Interviewer: What surface of the target does the binder cover?

Designer: A patch of strands and loops on the Stage 0 sporulation protein A homolog from Oscillospiraceae, where aromatic rings and a proline lie among charged side chains. Two binder helices rest across it. All structures and outcomes here come from computation, not from experiment.

Interviewer: The target sequence is: MYRIAICDDEKIFNESAQVLLENIALKNGIDISVESYLNADILLNDLENGNKYFDLVLFDIIIGNKNGINIACKIKQNFTDIKFIFMTSYSEYAIDGYEAEPSGFLIKPLNEAKLKRAFLRAFQNYKSQSLIIKENGKSHSINLKSILYVEIYGKTLTFHLKDNKILELTKTLSEIIKLLPKDDFIQCHRSFLVALNEIESITRYQILLSGGMKIPVSKLRYTDVQKALIESAAEKNI

The starting minibinder, of 68 residues, is: QSIEQKVLDKFLDALTALLDIDELIEKAIKKYPGAKKELEKIKKKVEKADDKVMDAFQKFKRAMRKAQ

Structure prediction before any mutation:
């Protein structure tokens, strides 16, 4: 399910934008949820408290007495996975909006064709961040950024996902490693593969993940994991 | 902390301790080269213990998940 927030202080606008998005999603076979916010501070609080998660935010640049660009930049710094489409009634504010590097920029009142183009572009980027696995005639879609680690025990491969979610498959680690971005995942043990972004620390033969879970590291792989962490941290700081 | 998390942490500590023993045996081989063959036999026993502890760790995780 693709989760969308609309943040604008005009209730009627939020209602009309939601209807447009729902129609576009229906025609394209996209499963969405839409939640409306009249206040950008409430949206920010829900994200910071972990009460809500969104994949896409349609955000009014000037919402109430606050500049939405500053709030959007703050959200992007702390929630790098959330994409934005900015909206404004005035084209002269478009230059300031590009500082937040939005996925799209729209002038109000919304043009349905332009909204569709921005929405489908954002959704295609979301889909490209997903791993598709076929098993026994079923297709499984897994958001790559939701993966904490993958483990194999016997014939059962288990994806450990954010929010204590799991997915069990009959696959080998070798099959899954081929499908994953090599710069984002590392095998830390013969039975474990871990997302580099989810490693909080590595100590003597143990990895601490975000959220407090610990996994083992084999002796042979310990140095390679340490090197990958250093390289990953350096690239993010550039 | 739940009892499940305490058990998992203890399994990981045991695995770390087995790897520490393996490293100390490697140092002993360097210090006492005349004992190399016997120390390598002991090292293999430590490796087998590590395999069994890892199996129990993974089985416990699966059992706790199924109990929910």
């Amino acid at each position: 399910m693709y989760r969308i927030a609309i943040c604008d202080d005009e209730k009627i606008f939020n209602e009309s934008a939601q209807v447009l998005l729902e129609n576009i999603a229906l025609k394209n076979g996209i499963d969405i949820s839409v939640e409306s916010y009249l206040n950008a501070d409430i949206l920010l609080n829900d994200l910071e408290n972990g009460n809500k998660y969104f994949d896409l935010v349609l955000f009014d640049i000037i919402i109430g007495n606050k500049n939405g660009i500053n709030i959007a930049c703050k959200i992007k710094q702390n929630f790098t996975d959330i994409k934005f489409i900015f909206m404004t009634s005035y084209s002269e504010y478009a230059i300031d909006g590009y500082e937040a590097e939005p996925s799209g920029f729209l002038i109000k009142p919304l043009n349905e064709a332009k909204l569709k183009r921005a929405f489908l572009r954002a959704f295609q980027n979301y889909k490209s961040q997903s791993l598709i696995i076929k098993e026994n005639g079923k297709s499984h879609s897994i958001n790559l950024k939701s993966i904490l680690y993958v483990e194999i025990y016997g014939k059962t491969l288990t994806f450990h996902l954010k929010d204590n979610k799991i997915l069990e498959l009959t696959k080998t680690l070798s099959e899954i490693i081929k499908l994953l971005p090599k710069d984002d995942f590392i095998q830390c043990h013969r039975s474990f593969l871990v997302a580099l972004n989810e490693i909080e620390s590595i100590t003597r033969y143990q990895i601490l993940l975000s959220g407090g879970m610990k996994i083992p590291v084999s002796k042979l792989r310990y140095t390679d994991v340490q090197k990958a962490l250093i390289e990953s941290a350096a690239e993010k700081n550039i | 902390q739940s009892i499940e998390q305490k058990v998992l942490d203890k399994f990981l500590d045991a695995l770390t301790a087995l790897l520490d023993i393996d490293e100390l045996i490697e140092k002993a081989i360097k210090k006492y080269p005349g004992a190399k063959k016997e120390l390598e036999k002991i090292k293999k026993k430590v490796e087998k213990a590590d395999d069994k502890v890892m199996d129990a760790f993974q089985k416990f995780k699966r059992a706790m998940r199924k109990a929910q």

What happens with Arg62Gln in the binder's second helix?

Designer: Arg62 lies against the target's Tyr153 and forms a salt bridge with its Glu168. The modelled interaction is about as strong after the mutation, so the parent sequence stays. Glutamine loses the bridge and only grazes Tyr153, suggesting that those contacts add little.

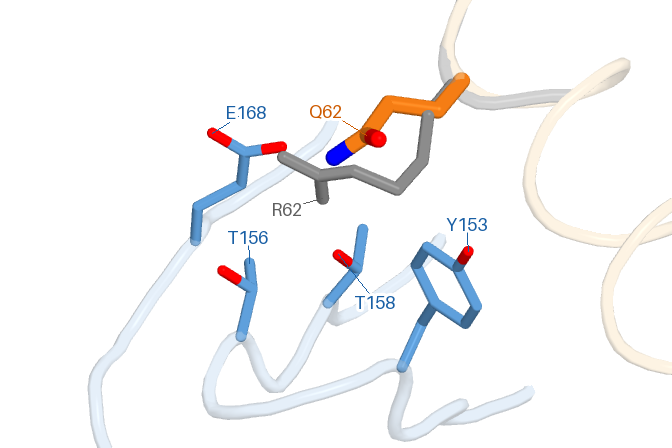
Arg62Gln near Tyr153 and Glu168, with the old side chain gray, the new one orange and target residues blue. The close-ups each come from a single predicted structure, whose polar contacts are dashed; the discussion ignores those that don't recur across predictions.

Interviewer: And Glu23Met, Met54Gly and Lys61Gln together?

Designer: Glu23, in the first helix, pairs with the target's Arg204 and hydrogen-bonds to Tyr205. Met54 rests on His189 and Pro216, while Lys61 bonds to Tyr149 and Glu151. This mutant is a poorer predicted binder. It cannot be placed reliably, and the three mutations cannot be judged separately here.

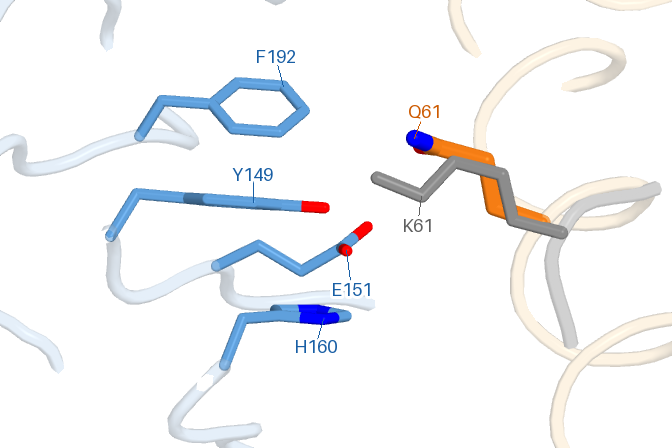
Lys61Gln, laid onto the earlier pose, near the target's Tyr149 and Glu151.

Interviewer: What about Asp51Tyr?

Designer: Asp51, in the second helix, makes a salt bridge with the target's Arg190. The modelled interface improves, and this mutant becomes the parent sequence. Tyrosine only brushes Arg190, so the contacts don't readily explain the gain.

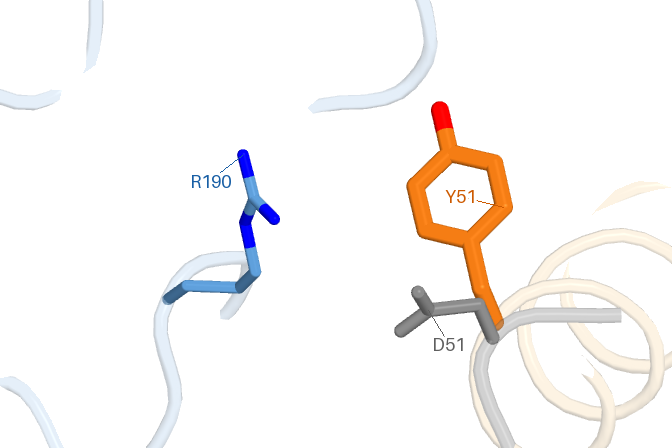
Asp51Tyr beside the target's Arg190.

Interviewer: How does Glu23Arg fare?

Designer: Glu23 has its salt bridge to the target's Arg204 and its hydrogen bond to Tyr205. Reversing the charge is expected to hurt. Arginine loses both and hardly reaches Tyr205, although the binder's Thr16 gains a bond to the Arg204 backbone. A positive charge is probably unwelcome near the target's Arg204 and Lys219.

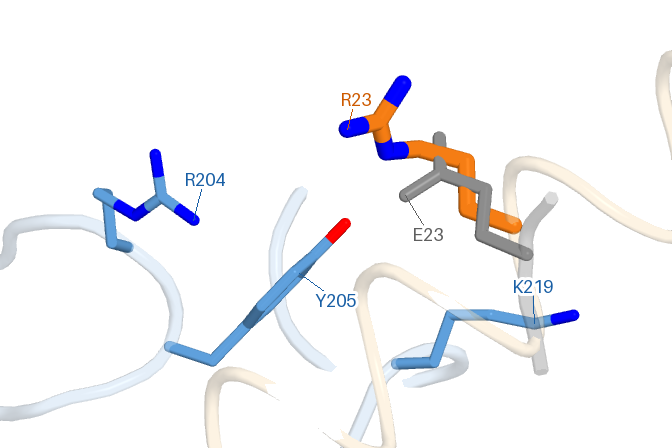
Glu23Arg among the target's Arg204, Tyr205 and Lys219.

Interviewer: And Met54Gly alone?

Designer: Met54 covers the target's His189 and Pro216. Without it, the modelled interaction gets much weaker, and no dependable pose emerges. Glycine removes a nonpolar side chain from the middle of the interface and may also loosen the helix.

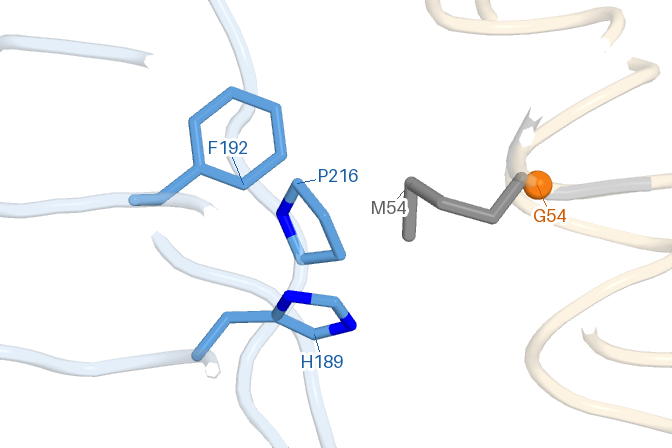
Met54Gly, laid onto the earlier pose, near the target's His189, Phe192 and Pro216.

Interviewer: What comes of Asp20Pro, Asp22Asn and Glu26Ser?

Designer: These first-helix acids all form salt bridges, Asp20 with the target's Arg204 and the others with Lys219. The mutant is far inferior by the score, and its position is uncertain. Losing three negative charges beside a basic patch could be responsible, as could a proline disrupting the helix.

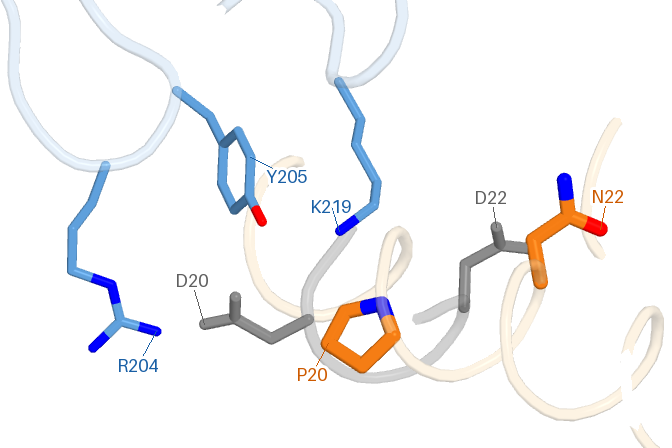
Asp20Pro and Asp22Asn near the target's Arg204, Tyr205 and Lys219.

Interviewer: And Leu12Tyr, Asp13Ser and Phe57His?

Designer: Leu12 sits against the target's Lys214 and Pro216 and makes a backbone hydrogen bond with Gln206. Asp13 also bonds to Gln206, and Phe57 meets Pro216 from the other helix. The modelled interface deteriorates sharply, leaving no trustworthy placement. Bulkier or more polar groups may spoil the fit around Pro216, though no single mutation can be blamed.

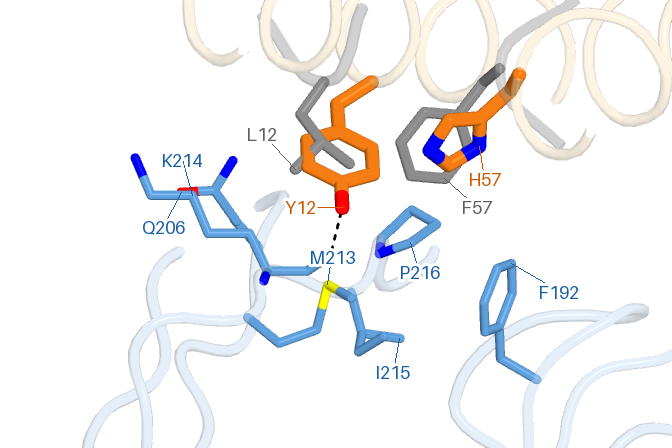
Leu12Tyr and Phe57His near the target's Phe192, Gln206, Lys214 and Pro216.

Interviewer: What do Asp55Ala, Phe57Tyr and Lys59Ala do?

Designer: Asp55 and Lys59 lie against the target's Tyr153, with Asp55 hydrogen-bonded to it, and Phe57 touches Pro216. Together the mutations are expected to hurt. Tyr57 keeps Pro216 and adds a bond to the Lys214 backbone, and Ala59 still touches Tyr153, but Ala55 scarcely does. The lost bond to Tyr153 may outweigh the new one.

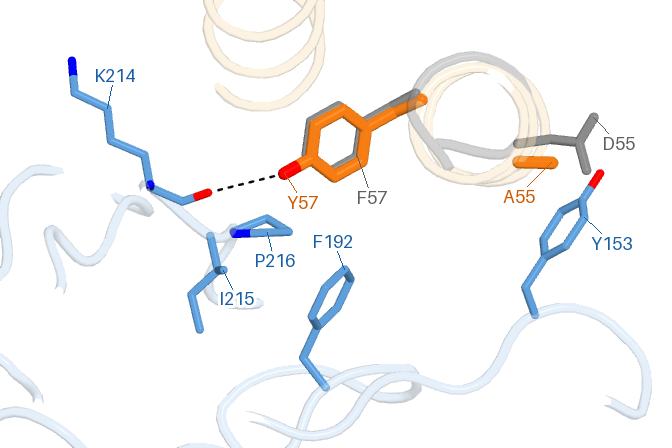
Phe57Tyr and Asp55Ala near the target's Tyr153, Lys214 and Pro216.

Interviewer: How about Leu19Ser, Asp55Leu and Arg62Ser?

Designer: Leu19 leans on the target's Tyr205, Asp55 bonds to Tyr153, and Arg62 reaches Tyr153 and Glu168. The result is a much poorer predicted binder, with no convincing pose. Since position 62 tolerates glutamine, the likelier causes are lost nonpolar contact at 19 or the missing hydrogen bond at 55.

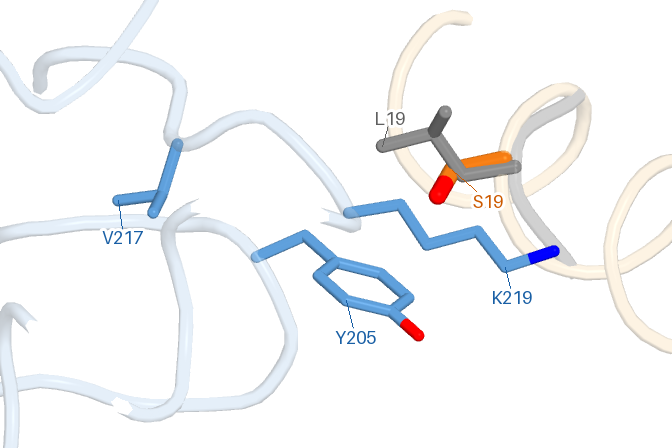
Leu19Ser, laid onto the earlier pose, near the target's Tyr205, Val217 and Lys219.

Interviewer: And Asp9Tyr, Leu19Ile and Asp22Gln?

Designer: Asp9 just skims the target's Lys214, Leu19 touches Tyr205, and Asp22 pairs with Lys219. The modelled interaction gets weaker. None of the new residues holds a consistent contact, and the binder appears to shift to another part of the target. The lost salt bridge might contribute, but the cause is unresolved.

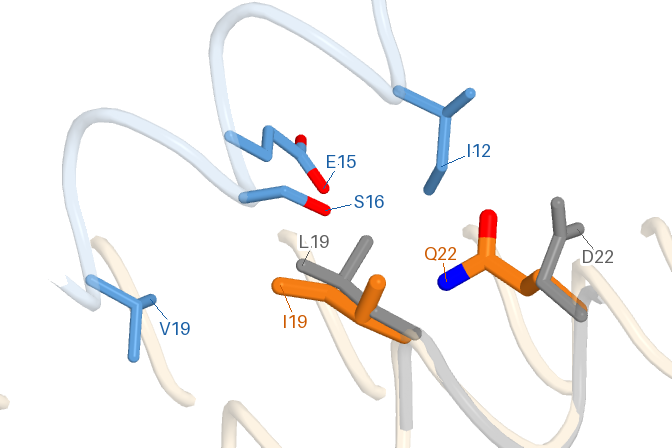
Leu19Ile and Asp22Gln, with the old binder laid onto the new pose, near the target's Ile12, Glu15, Ser16 and Val19.

Interviewer: What happens with Leu15Tyr?

Designer: Leu15, in the first helix, has no lasting contact with the target. The mutant is far superior by the score and becomes the parent sequence, keeping Tyr51. Tyr15 lies against the target's Pro216 and Val217 and hydrogen-bonds to the Val217 backbone. The binder's Leu12 also gains contact with Gln206 and Ile215, and Glu23 with Tyr205, while Met54 leaves His189. Tyrosine seems to span a gap that leucine cannot, offering both a ring and a hydroxyl to anchor it.

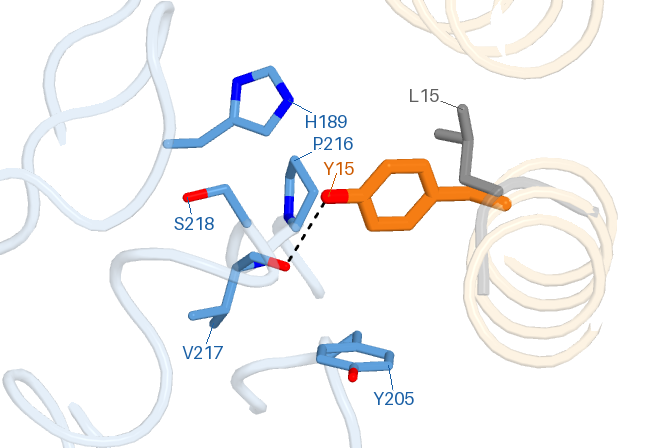
Leu15Tyr beside the target's His189, Pro216 and Val217.

Interviewer: And Leu19Val, Asp20Glu and Glu26Asp?

Designer: Leu19 rests on the target's Tyr205, Asp20 pairs with Arg204, and Glu26 with Lys219. The modelled interaction gets stronger, and all three mutations join the parent sequence. Val19 touches both Tyr205 and Lys219, Asp26 keeps its salt bridge, and Glu20 only grazes Arg204 and Tyr205. The helix may sit more snugly with its charges preserved, but the credit belongs to the set.

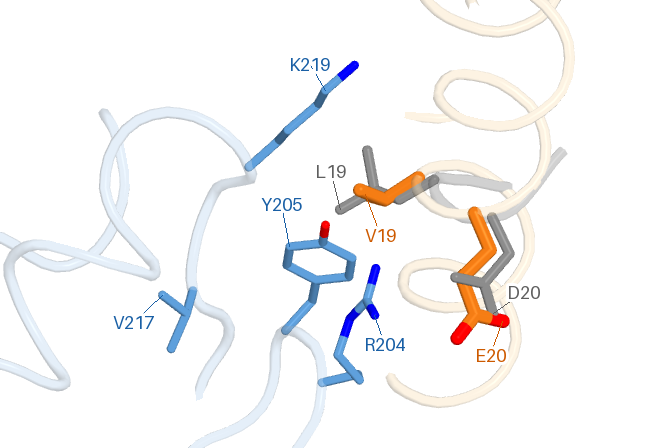
Leu19Val and Asp20Glu near the target's Arg204, Tyr205 and Lys219.

Interviewer: What about Glu23Val?

Designer: Glu23 now touches the target's Tyr205 and Lys219, with a hydrogen bond to the former and a salt bridge to Arg204. The score is essentially unmoved, so Glu23 stays. Valine keeps only the Lys219 contact. The bridge therefore looks dispensable, and arginine's cost here more likely comes from its own charge or size.

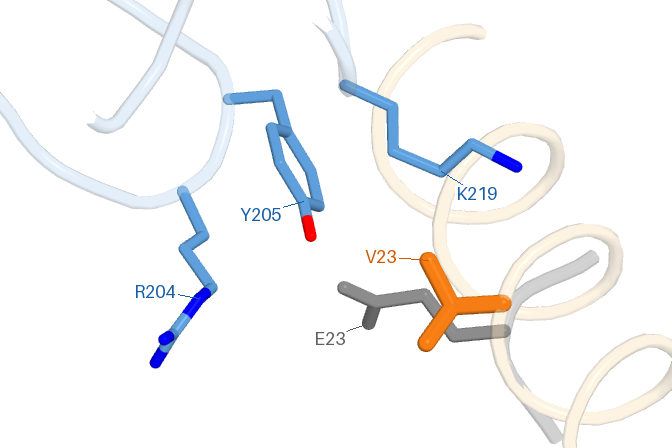
Glu23Val among the target's Arg204, Tyr205 and Lys219.

Interviewer: How do Asp9Asn, Tyr15Arg and Arg62Lys fare?

Designer: Asp9 is at the fringe of the target's Lys214. Tyr15 contacts His189, Pro216 and Val217, including the backbone bond, and Arg62 meets Tyr153 and Glu168. The modelled interface deteriorates greatly, and the binder's placement is unreliable. The other two mutations are conservative, so I suspect the exchange of a well-fitted ring for a flexible, charged chain at 15.

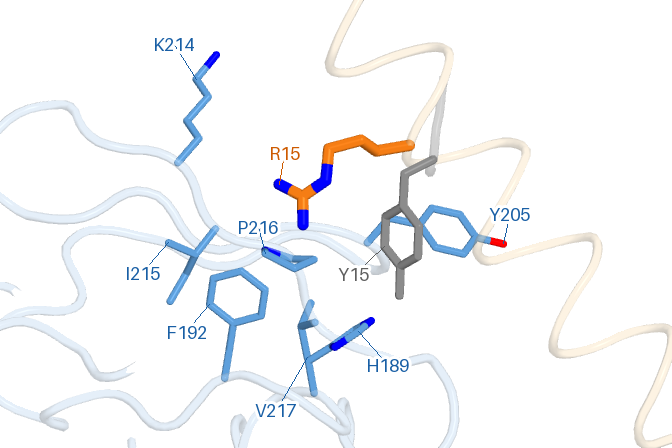
Tyr15Arg near the target's His189, Pro216 and Val217.

Interviewer: And Lys61Met?

Designer: Lys61 bonds to the target's Tyr149, pairs with Glu151 and touches Met213. The mutant is a comparable predicted binder, and the parent sequence stands. Methionine settles against Phe192 while the binder's Arg65 picks up a salt bridge with Glu151, which may offset the lost bonds.

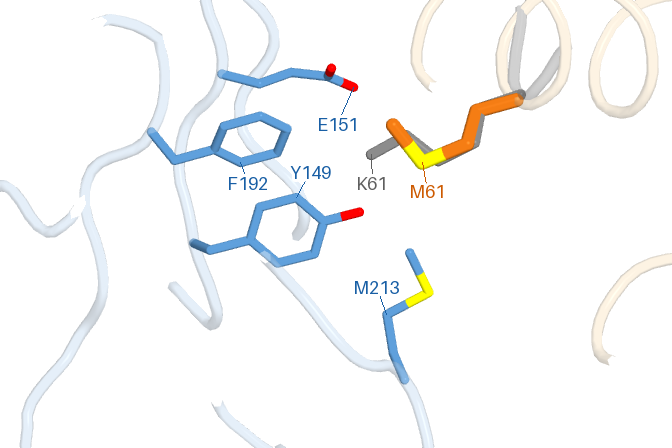
Lys61Met near the target's Tyr149, Glu151, Phe192 and Met213.

Interviewer: What does Tyr51Phe do?

Designer: In the current parent sequence, Tyr51 lies against the target's Arg190. Removing its hydroxyl is expected neither to help nor to hurt, so tyrosine stays. Phenylalanine makes the same contact, which suggests that the ring is enough.

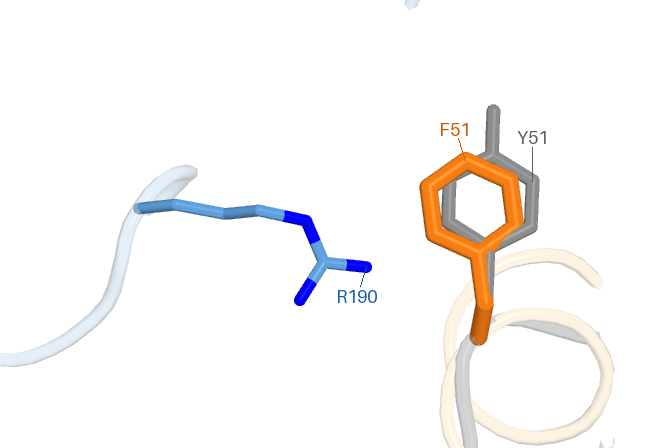
Tyr51Phe beside the target's Arg190.

Interviewer: Which design is best overall?

Designer: The one carrying Leu15Tyr, Leu19Val, Asp20Glu, Glu26Asp and Asp51Tyr. It is a far better predicted binder than the start, and its interface is modelled with confidence.

Its sequence is: QSIEQKVLDKFLDAYTALVEIDELIDKAIKKYPGAKKELEKIKKKVEKADYKVMDAFQKFKRAMRKAQ

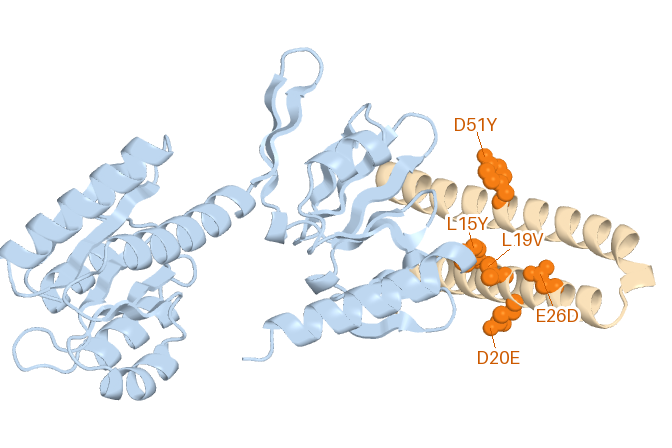
The final complex, with the target pale blue, the binder pale orange and side chains that differ from the start as orange spheres.

Interviewer: So what does this target want from a binder?

Designer: The predictions favor close nonpolar contact around the target's Pro216 and Phe192. The clearest evidence is for binder Tyr15, which also bonds to the Val217 backbone, and for Met54. Leu12 and Phe57 complete that cluster, though they change only alongside other residues. At position 51, either tyrosine or phenylalanine suits the target's Arg190.

Less certainly, the predictions favor a compact nonpolar residue such as Val19 against the target's Tyr205, acids at 22 and 26 facing Lys219, and Asp55 bonded to Tyr153. The salt bridges at 23, 61 and 62 each appear replaceable. What to avoid is glycine at 54 and arginine at 23, and probably also arginine at 15, proline within the first helix, or removing several acids beside the target's Arg204 and Lys219.